# Mutating a nanobody against UPF0213 protein PMI17_01064

The target was UPF0213 protein PMI17_01064.

Target sequence: MEQGWQLYLLQTAAGMLYTGITTDVNRRLQQHQQGRGARSLRGKGPLTLVFHCDAGDRAAASRLEYQVKQLSRAQKLRLVAQQPPCLTTWFSRND

Starting nanobody, numbered sequentially along the chain: QVQLVETGGGLVQPGGSLRLSCTASGFTRRSILMNWVRQAPGKGLEWLSGISEVVNSTYYADSVKGRFTISRDNAKNTLYLQMNSLQPDDTAVYFCAKSRKFSLHPSLLLSLIGYWGQGTQVTVSS

A model of the two together, with the target as the first chain:
Amino acid sequence: MEQGWQLYLLQTAAGMLYTGITTDVNRRLQQHQQGRGARSLRGKGPLTLVFHCDAGDRAAASRLEYQVKQLSRAQKLRLVAQQPPCLTTWFSRND
Amino acid sequence: QVQLVETGGGLVQPGGSLRLSCTASGFTRRSILMNWVRQAPGKGLEWLSGISEVVNSTYYADSVKGRFTISRDNAKNTLYLQMNSLQPDDTAVYFCAKSRKFSLHPSLLLSLIGYWGQGTQVTVSS
């Protein structure tokens, strides 16, 4: 049985947005906050989880991660504001 | 209209238990975290616990870990806080609250709350 992957967005104290996928958002957030995660997040102050959703299996999650990373900052902020439960539907609507 | 309503407060003896309920209505957006927060007489707000509606994860402040349990019944759109081993220091107004953001830094959690209930009084006294 395939592990459930989740897509999430973090925001740094300065407002930078970071996109990731994981099977355990809580563990990954702790790793990032402790400086043991992504290098781009080290030393960026408190991290805030601003979005997360189920992303399916690893292949599906990787495709969604790529799509979200291609979004402009304005588009990512709109995604966060809308809080869609499902990104596949959200991308289909081109919001 | 958006509404959070807490019930289940009351007077309880030290060592006792109490279960708080919060019914949510009028919300059209998912939240990242549902929260319990309390305010003791003459004190500031203290974040206690949270549960994510999306990933079914729970979080607790160190002051209540092991004694309090947060849970949710999605069919009834109701949030619960089971409070065990209550002591006089637990006397407070307890609020249900919703957040669209979450941080592991406890100092940020209150600032991330967007919606508050009216609160329910819990009094722990002999």

None of these binders was made or tested, so every structure and binding effect below is a computed prediction.

## Arg30Asn

Binder Arg30, in CDR1, rested against Pro85 in a target loop. If the binder took on Arg30Asn, the model predicted, its engagement would stay about the same. Asn30 instead hydrogen-bonded to the backbone of target Gln83, perhaps an even trade. The starting design remained the parent.

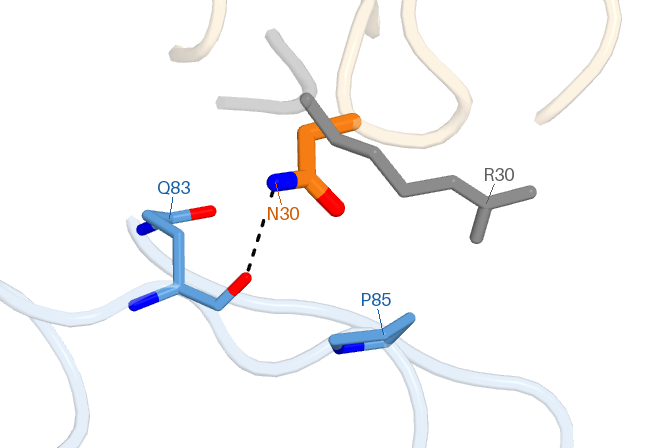
Arg30Asn, with the old side chain in gray, the new one in orange, and target Gln83 and Pro85 in blue. Each close-up shows one of several predicted models, with close polar atoms joined by dashes; some don't hold up in repeat predictions, and the text doesn't count them.

## Ile32Tyr

Binder Ile32, in CDR1, lay against the target strand from Leu49 to His52. For predicted binding, Ile32Tyr was strongly detrimental, and it was dropped. The complex could not be modelled reliably, but a large aromatic ring may have been too bulky for this spot.

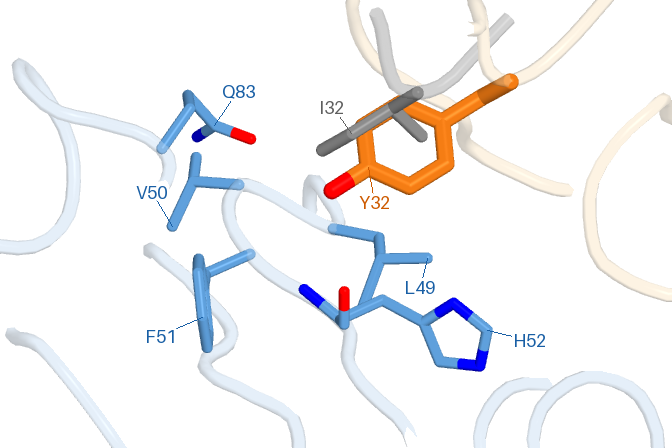
Ile32Tyr beside target Leu49, Val50, Phe51, His52 and Gln83.

## Phe102Met

Binder Phe102, in CDR3, touched Leu29 on a target helix and shared a backbone-to-backbone hydrogen bond with target Leu49. The Phe102Met variant lost predicted affinity and was set aside. Its placement was uncertain. Methionine is also hydrophobic, so the loss may reflect a preference for the flat, rigid ring.

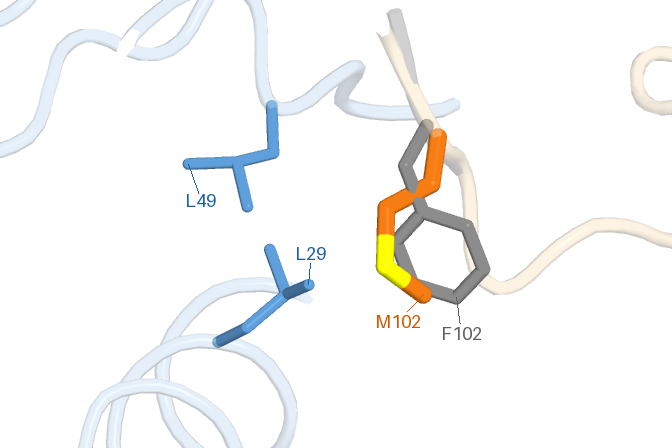
Phe102Met with target Leu29 and Leu49.

## Ser103Leu

Binder Ser103, in CDR3, hydrogen-bonded to the backbone of target Leu47. Per the model, binding after Ser103Leu moved sharply downward, so the parent stayed. No dependable arrangement emerged. Leucine removes the hydroxyl and adds bulk, either of which could be costly so close to the target backbone.

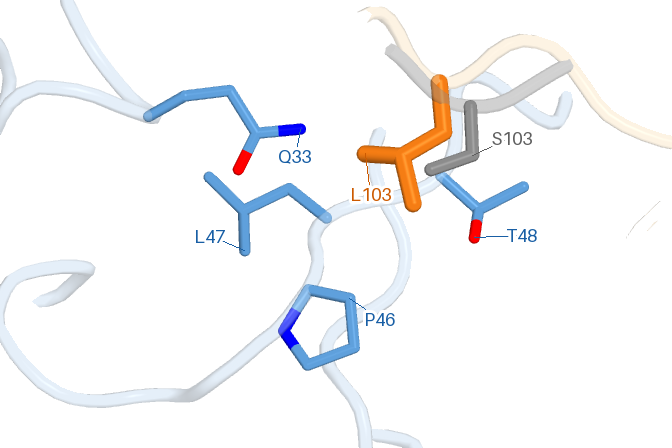
Ser103Leu near target Gln33, Pro46, Leu47 and Thr48.

## Arg100Thr

Binder Arg100, in CDR3, only grazed target Val50, Ala81 and Gln83. The predicted consequence of Arg100Thr was improved binding, and this candidate became the parent.

Thr100 merely brushed target Leu49 and Val50, while binder Leu104 gained contact with target Gln33. Removing a long, charged side chain that did little at the interface may have let the loop settle better.

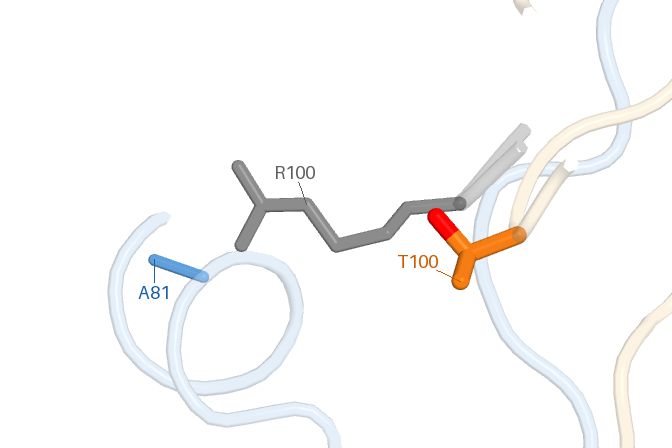
Arg100Thr with target Ala81.

## Thr100Asn

Binder Thr100 had only that faint contact with target Leu49 and Val50. If the binder took on Thr100Asn, its engagement was expected to be enhanced, and the mutation was carried forward.

Asn100 sat against target Gln83, and binder Phe102 now also pressed on target Leu49. A compact amide plausibly suited the polar glutamine better than either earlier residue.

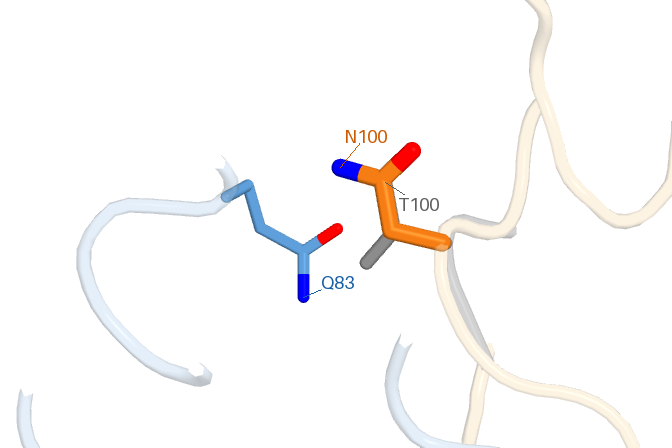
Thr100Asn with target Gln83.

## Ile32Tyr on the Asn100 parent

In this parent, binder Ile32 touched target Leu49 and His52. For modelled binding, Ile32Tyr was again strongly detrimental, and isoleucine stayed.

Tyr32 contacted target Leu49, Phe51, His52 and Gln83, hydrogen-bonding to Gln83 and the His52 backbone. Binder Arg30 and Ser57 gained hydrogen bonds too, but binder Arg29 lost its bonds to target His52 and Gln83. The ring may have fitted only by disturbing CDR1, which would explain why added contacts did not help.

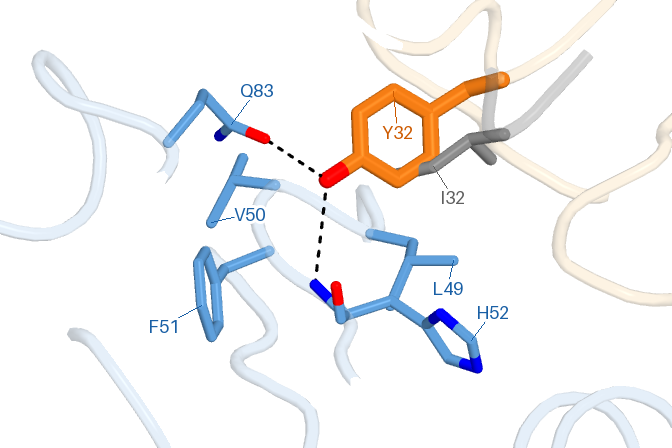
Ile32Tyr with target Leu49 through His52 and Gln83.

## Phe102Tyr + Ser103Thr + Leu104Ile

Binder Phe102 contacted target Leu29 and Leu49, Ser103 bonded to the target's Leu47 backbone, and Leu104 lay on the target helix at Leu29, Gln30 and Gln33. The Phe102Tyr + Ser103Thr + Leu104Ile variant lost much predicted affinity and was discarded.

The new residues kept those contacts, but the binder shifted. Its Ile32 and Ser52 gained contacts on the target strand, while its Arg29 lost hydrogen bonds to target His52 and Gln83. Even conservative CDR3 changes can apparently be felt in CDR1, though no single mutation could be blamed.

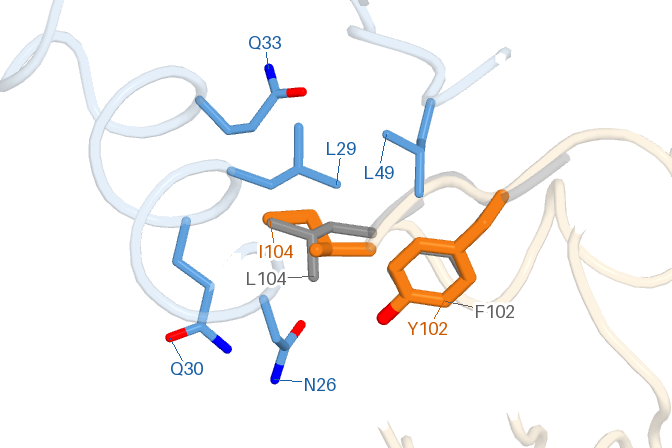
Phe102Tyr and Leu104Ile with target Leu29, Gln30, Gln33 and Leu49.

## Asn100Ile + Phe102Gln + Leu104Tyr

Binder Asn100 touched target Gln83, Phe102 bridged target Leu29 and Leu49, and Leu104 rested on the target helix. Per the model, binding after Asn100Ile + Phe102Gln + Leu104Tyr fell far below that of the parent, which was kept. The new contacts were unresolved. Putting polar glutamine against the target's leucines was one possible cause.

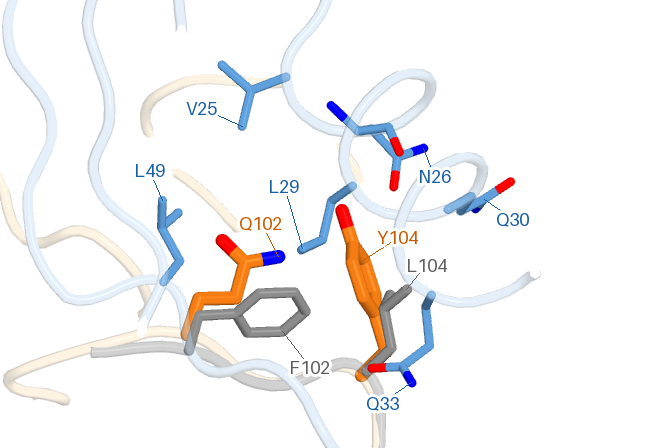
Leu104Tyr and Phe102Gln overlaid on the parent's pose, with target Leu29, Gln30, Gln33 and Leu49.

## Arg30Asn + Val55Asn + His105Gln

Binder Arg30 now formed a salt bridge with target Asp54. Binder Val55, in CDR2, touched target Val25 and Asn26, and binder His105, in CDR3, touched target Pro46. The computed consequence of Arg30Asn + Val55Asn + His105Gln was improved binding, making this the new parent.

The binder shifted, and its Asn30 made a backbone hydrogen bond with target His52, also bonding to the Gln83 side chain and the Gln83 and Pro84 backbones. Asn55 lay against target Asp24 and Asn26, hydrogen-bonding to the former, while Gln105 stayed on target Pro46. Binder Ser52 and Asn100 gained bonds to target Asn26 and Gln83, respectively. In exchange, binder Arg29 gave up bonds to target His52 and the Gln83 side chain, and binder Val54 left His52.

Amides both donate and accept hydrogen bonds, which probably suited these polar patches. Arg30Asn alone had been neutral in the starting design, however, so the credit belongs to the combination in this parent.

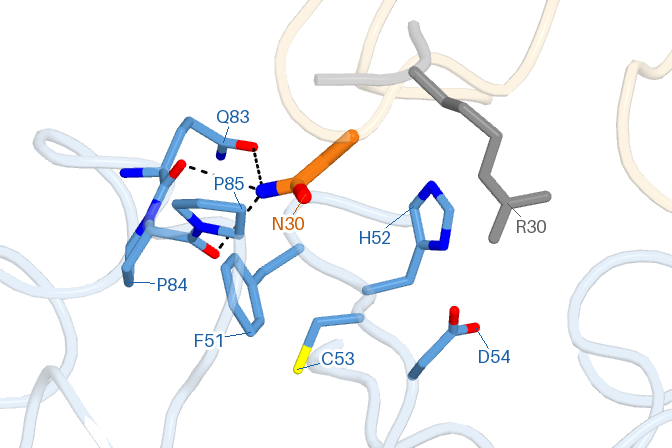
Arg30Asn with target His52, Asp54, Gln83, Pro84 and Pro85.

## Ile32Glu

Binder Ile32 still lay against target Leu49 and His52. If the binder took on Ile32Glu, its engagement was predicted to be severely impaired, so the parent stood. The model found no trustworthy placement. Burying a charge against leucine would likely cost favorable interactions with water and return little.

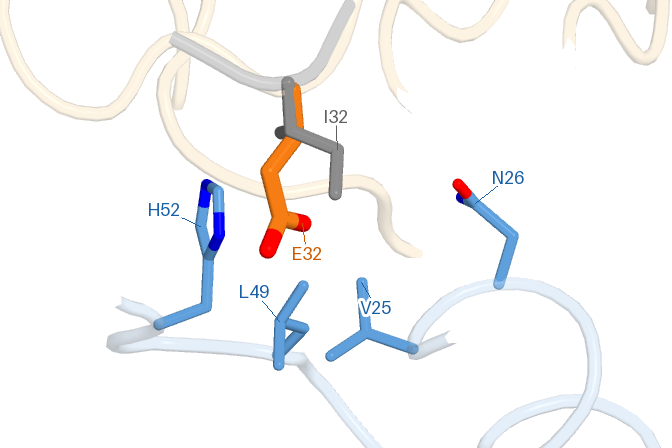
Ile32Glu overlaid on the parent's pose, with target Val25, Asn26, Leu49 and His52.

## Arg29Trp

Binder Arg29, in CDR1, hydrogen-bonded to the backbone of target Gln82. For predicted binding, Arg29Trp was highly detrimental, and it was not kept.

Trp29 leaned on target Pro85 instead. Binder Leu108 reached target Pro46, but Asn100 lost its bond to target Gln83 and Phe102 its packing against target Leu49. The new nonpolar contacts apparently could not repay those losses.

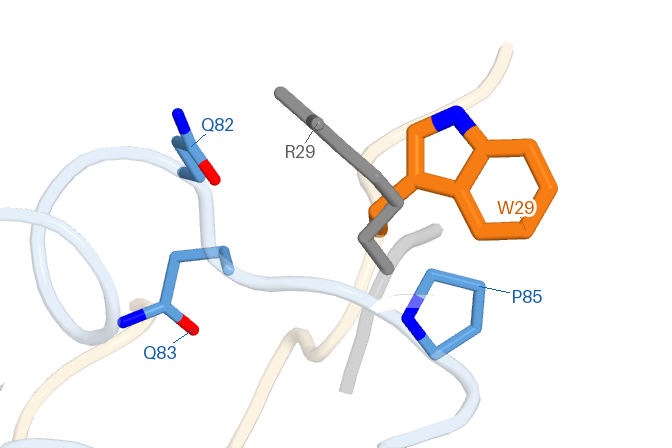
Arg29Trp with target Gln82, Gln83 and Pro85.

## Arg29Lys + Asn30Lys + Asn55Arg

Binder Arg29 bonded to target Gln82, Asn30 to target His52, Gln83 and Pro84, and Asn55 to target Asp24. The Arg29Lys + Asn30Lys + Asn55Arg variant lost a great deal of predicted affinity and was dropped. It could not be positioned with confidence. Long, positive side chains may have been unable to reproduce the asparagines' close hydrogen bonds, even with target aspartates nearby.

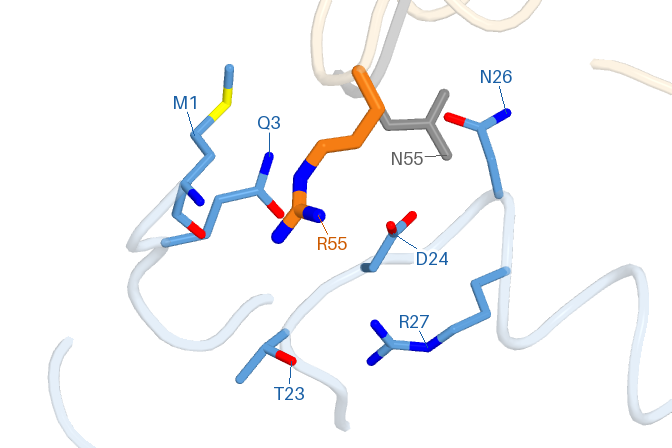
Asn55Arg overlaid on the parent's pose, with target Thr23, Asp24, Asn26 and Arg27.

## Ile32Leu + Val54Ile + Gln105Phe

Binder Ile32 touched target Leu49 and His52, Val54 in CDR2 skimmed target Gln6 and Asp24 through Asn26, and Gln105 met target Pro46. Per the model, binding after Ile32Leu + Val54Ile + Gln105Phe moved steeply downward, leaving the parent in place.

Leu32 kept the same partners, Ile54 reached target His52, and Phe105 covered target Gln33 and Pro46. Binder Asn55 switched its hydrogen bond from target Asp24 to Asn26, and Phe102 lost its packing against target Leu49. Added hydrophobic bulk may have disturbed the existing fit, but the contacts did not clearly explain so large a loss.

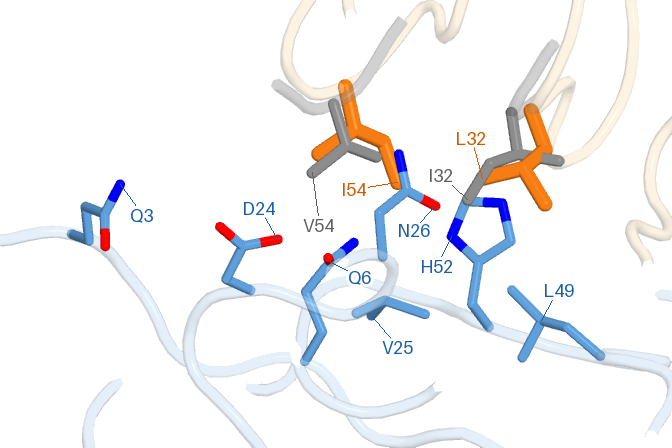
Ile32Leu and Val54Ile with target Gln6, Asp24, Asn26, Leu49 and His52.

## Ser103Tyr

Binder Ser103 retained its hydrogen bond to the backbone of target Leu47. The predicted consequence of Ser103Tyr was far worse binding, and serine stayed. The bound geometry was uncertain. Tyrosine has a hydroxyl, but its ring probably holds that group too far out to replace serine's.

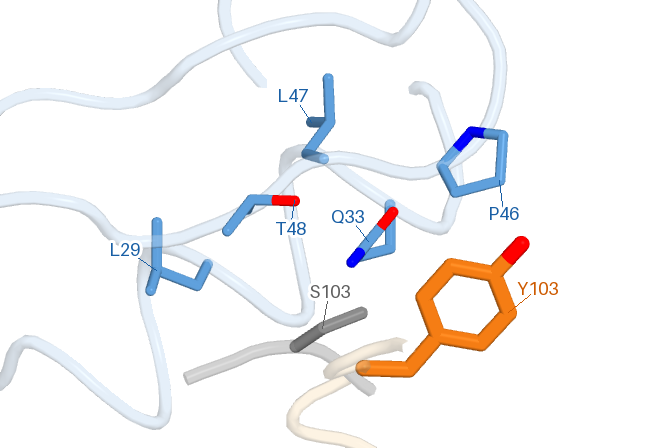
Ser103Tyr near target Gln33, Pro46, Leu47 and Thr48.

## Lys101Trp + Phe102Thr + Leu112Thr

In CDR3, binder Lys101 lay on target Val50, Phe102 on target Leu29 and Leu49, and Leu112 on target Thr48. If the binder took on Lys101Trp + Phe102Thr + Leu112Thr, its engagement was expected to be greatly impaired, so the set was rejected. No reliable complex resulted. The small threonines may have left gaps along the strand, or tryptophan may have crowded it.

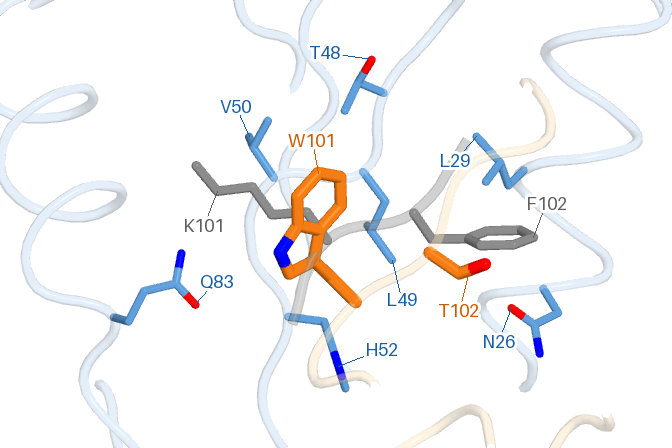
Phe102Thr and Lys101Trp with target Leu29, Thr48, Leu49 and Val50.

## Phe27Trp + Asn30Arg + Leu112Gln

Binder Phe27, in CDR1, scarcely reached target Pro85, Asn30 linked target His52, Gln83 and Pro84, and Leu112 touched target Thr48. For computed binding, Phe27Trp + Asn30Arg + Leu112Gln was severely detrimental, and the parent was retained. With the placement in doubt, disruption of the Asn30 network was a plausible cause, inseparable from the other changes.

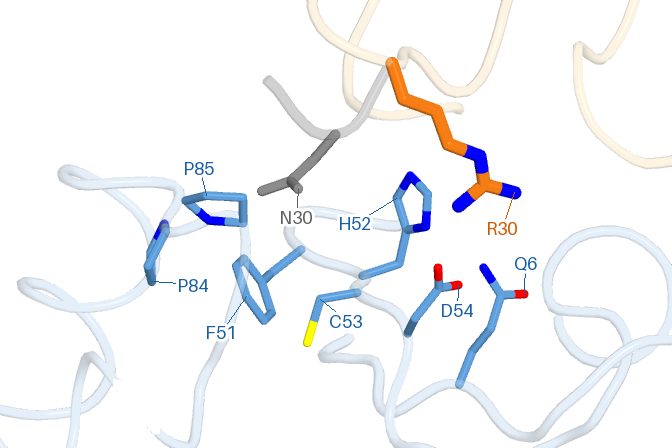
Asn30Arg overlaid on the parent's pose, with target His52, Asp54, Pro84 and Pro85.

## Val54Tyr + Ser103Asp + Leu104Tyr

Binder Val54 sat loosely near target Gln6 and Asp24 through Asn26, Ser103 bonded to target Leu47, and Leu104 lay along the target helix. The Val54Tyr + Ser103Asp + Leu104Tyr variant lost much modelled affinity and went no further. Its contacts could not be assigned. The tyrosines may have been too large, and aspartate normally cannot donate a side-chain hydrogen bond as serine can.

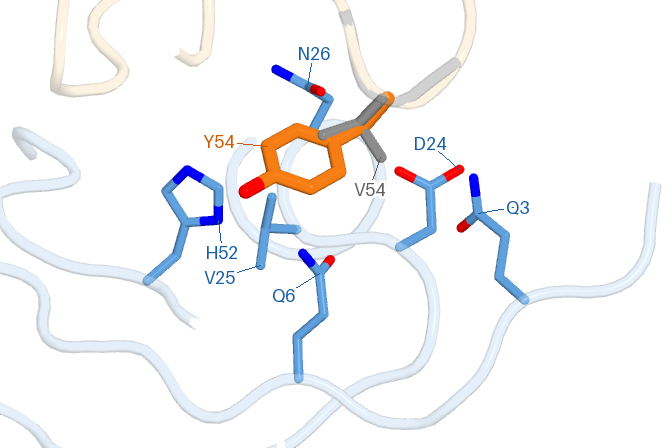
Val54Tyr overlaid on the parent's pose, with target Gln6, Asp24, Val25, Asn26 and His52.

## Asn30Ser

Binder Asn30 held its hydrogen bonds with target His52, Gln83 and Pro84. Per the model, binding after Asn30Ser moved far downward, and asparagine stayed.

Ser30 only brushed target His52, and binder Asn100 lost its bond to target Gln83, although binder Asn55 and Leu108 gained contacts. Serine was presumably too short to span the site. This single mutation showed that Asn30 mattered in this parent.

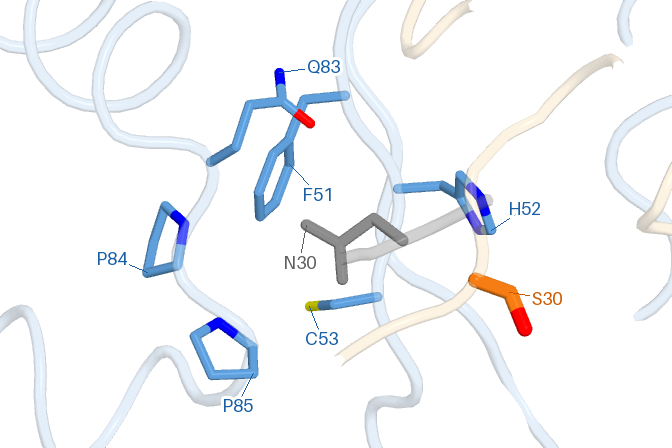
Asn30Ser with target His52, Gln83, Pro84 and Pro85.

## The best design and what the target wants

The best design carried Arg30Asn + Val55Asn + Arg100Asn + His105Gln. Its predicted binding was far better than the starting nanobody's, and its interface was modelled with confidence.

Best sequence: QVQLVETGGGLVQPGGSLRLSCTASGFTRNSILMNWVRQAPGKGLEWLSGISEVNNSTYYADSVKGRFTISRDNAKNTLYLQMNSLQPDDTAVYFCAKSNKFSLQPSLLLSLIGYWGQGTQVTVSS

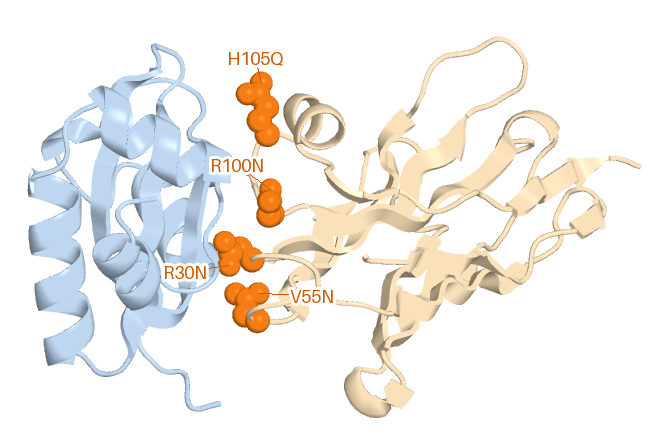
The whole complex, with the target in pale blue, the binder in pale orange and side chains that differ from the start as orange spheres.

The predictions favor closely fitted nonpolar side chains over the target's Thr48 to His52 strand and Leu29 helix. On the binder, that means isoleucine at 32 and phenylalanine at 102, with a small serine at 103 bonding to the target's Leu47 backbone. Binder Lys101, Leu104 and Leu112 complete this patch, and Gln105 meets target Pro46, though these were changed only in combinations.

Around that patch, the predictions favor compact, neutral hydrogen-bonding residues: binder Asn30 and Asn100 at target Gln83 and, less directly established, Ser52 and Asn55 at target Asn26 and Asp24. They also favor keeping binder Arg29, which reaches the target's Gln82 backbone.

They disfavor an aromatic ring or negative charge at binder position 32, bulk at 103, loss of the ring at 102, tryptophan at 29, and shortening Asn30 once its network has formed. Extra contacts were a poor guide to predicted binding when they disturbed the fit elsewhere.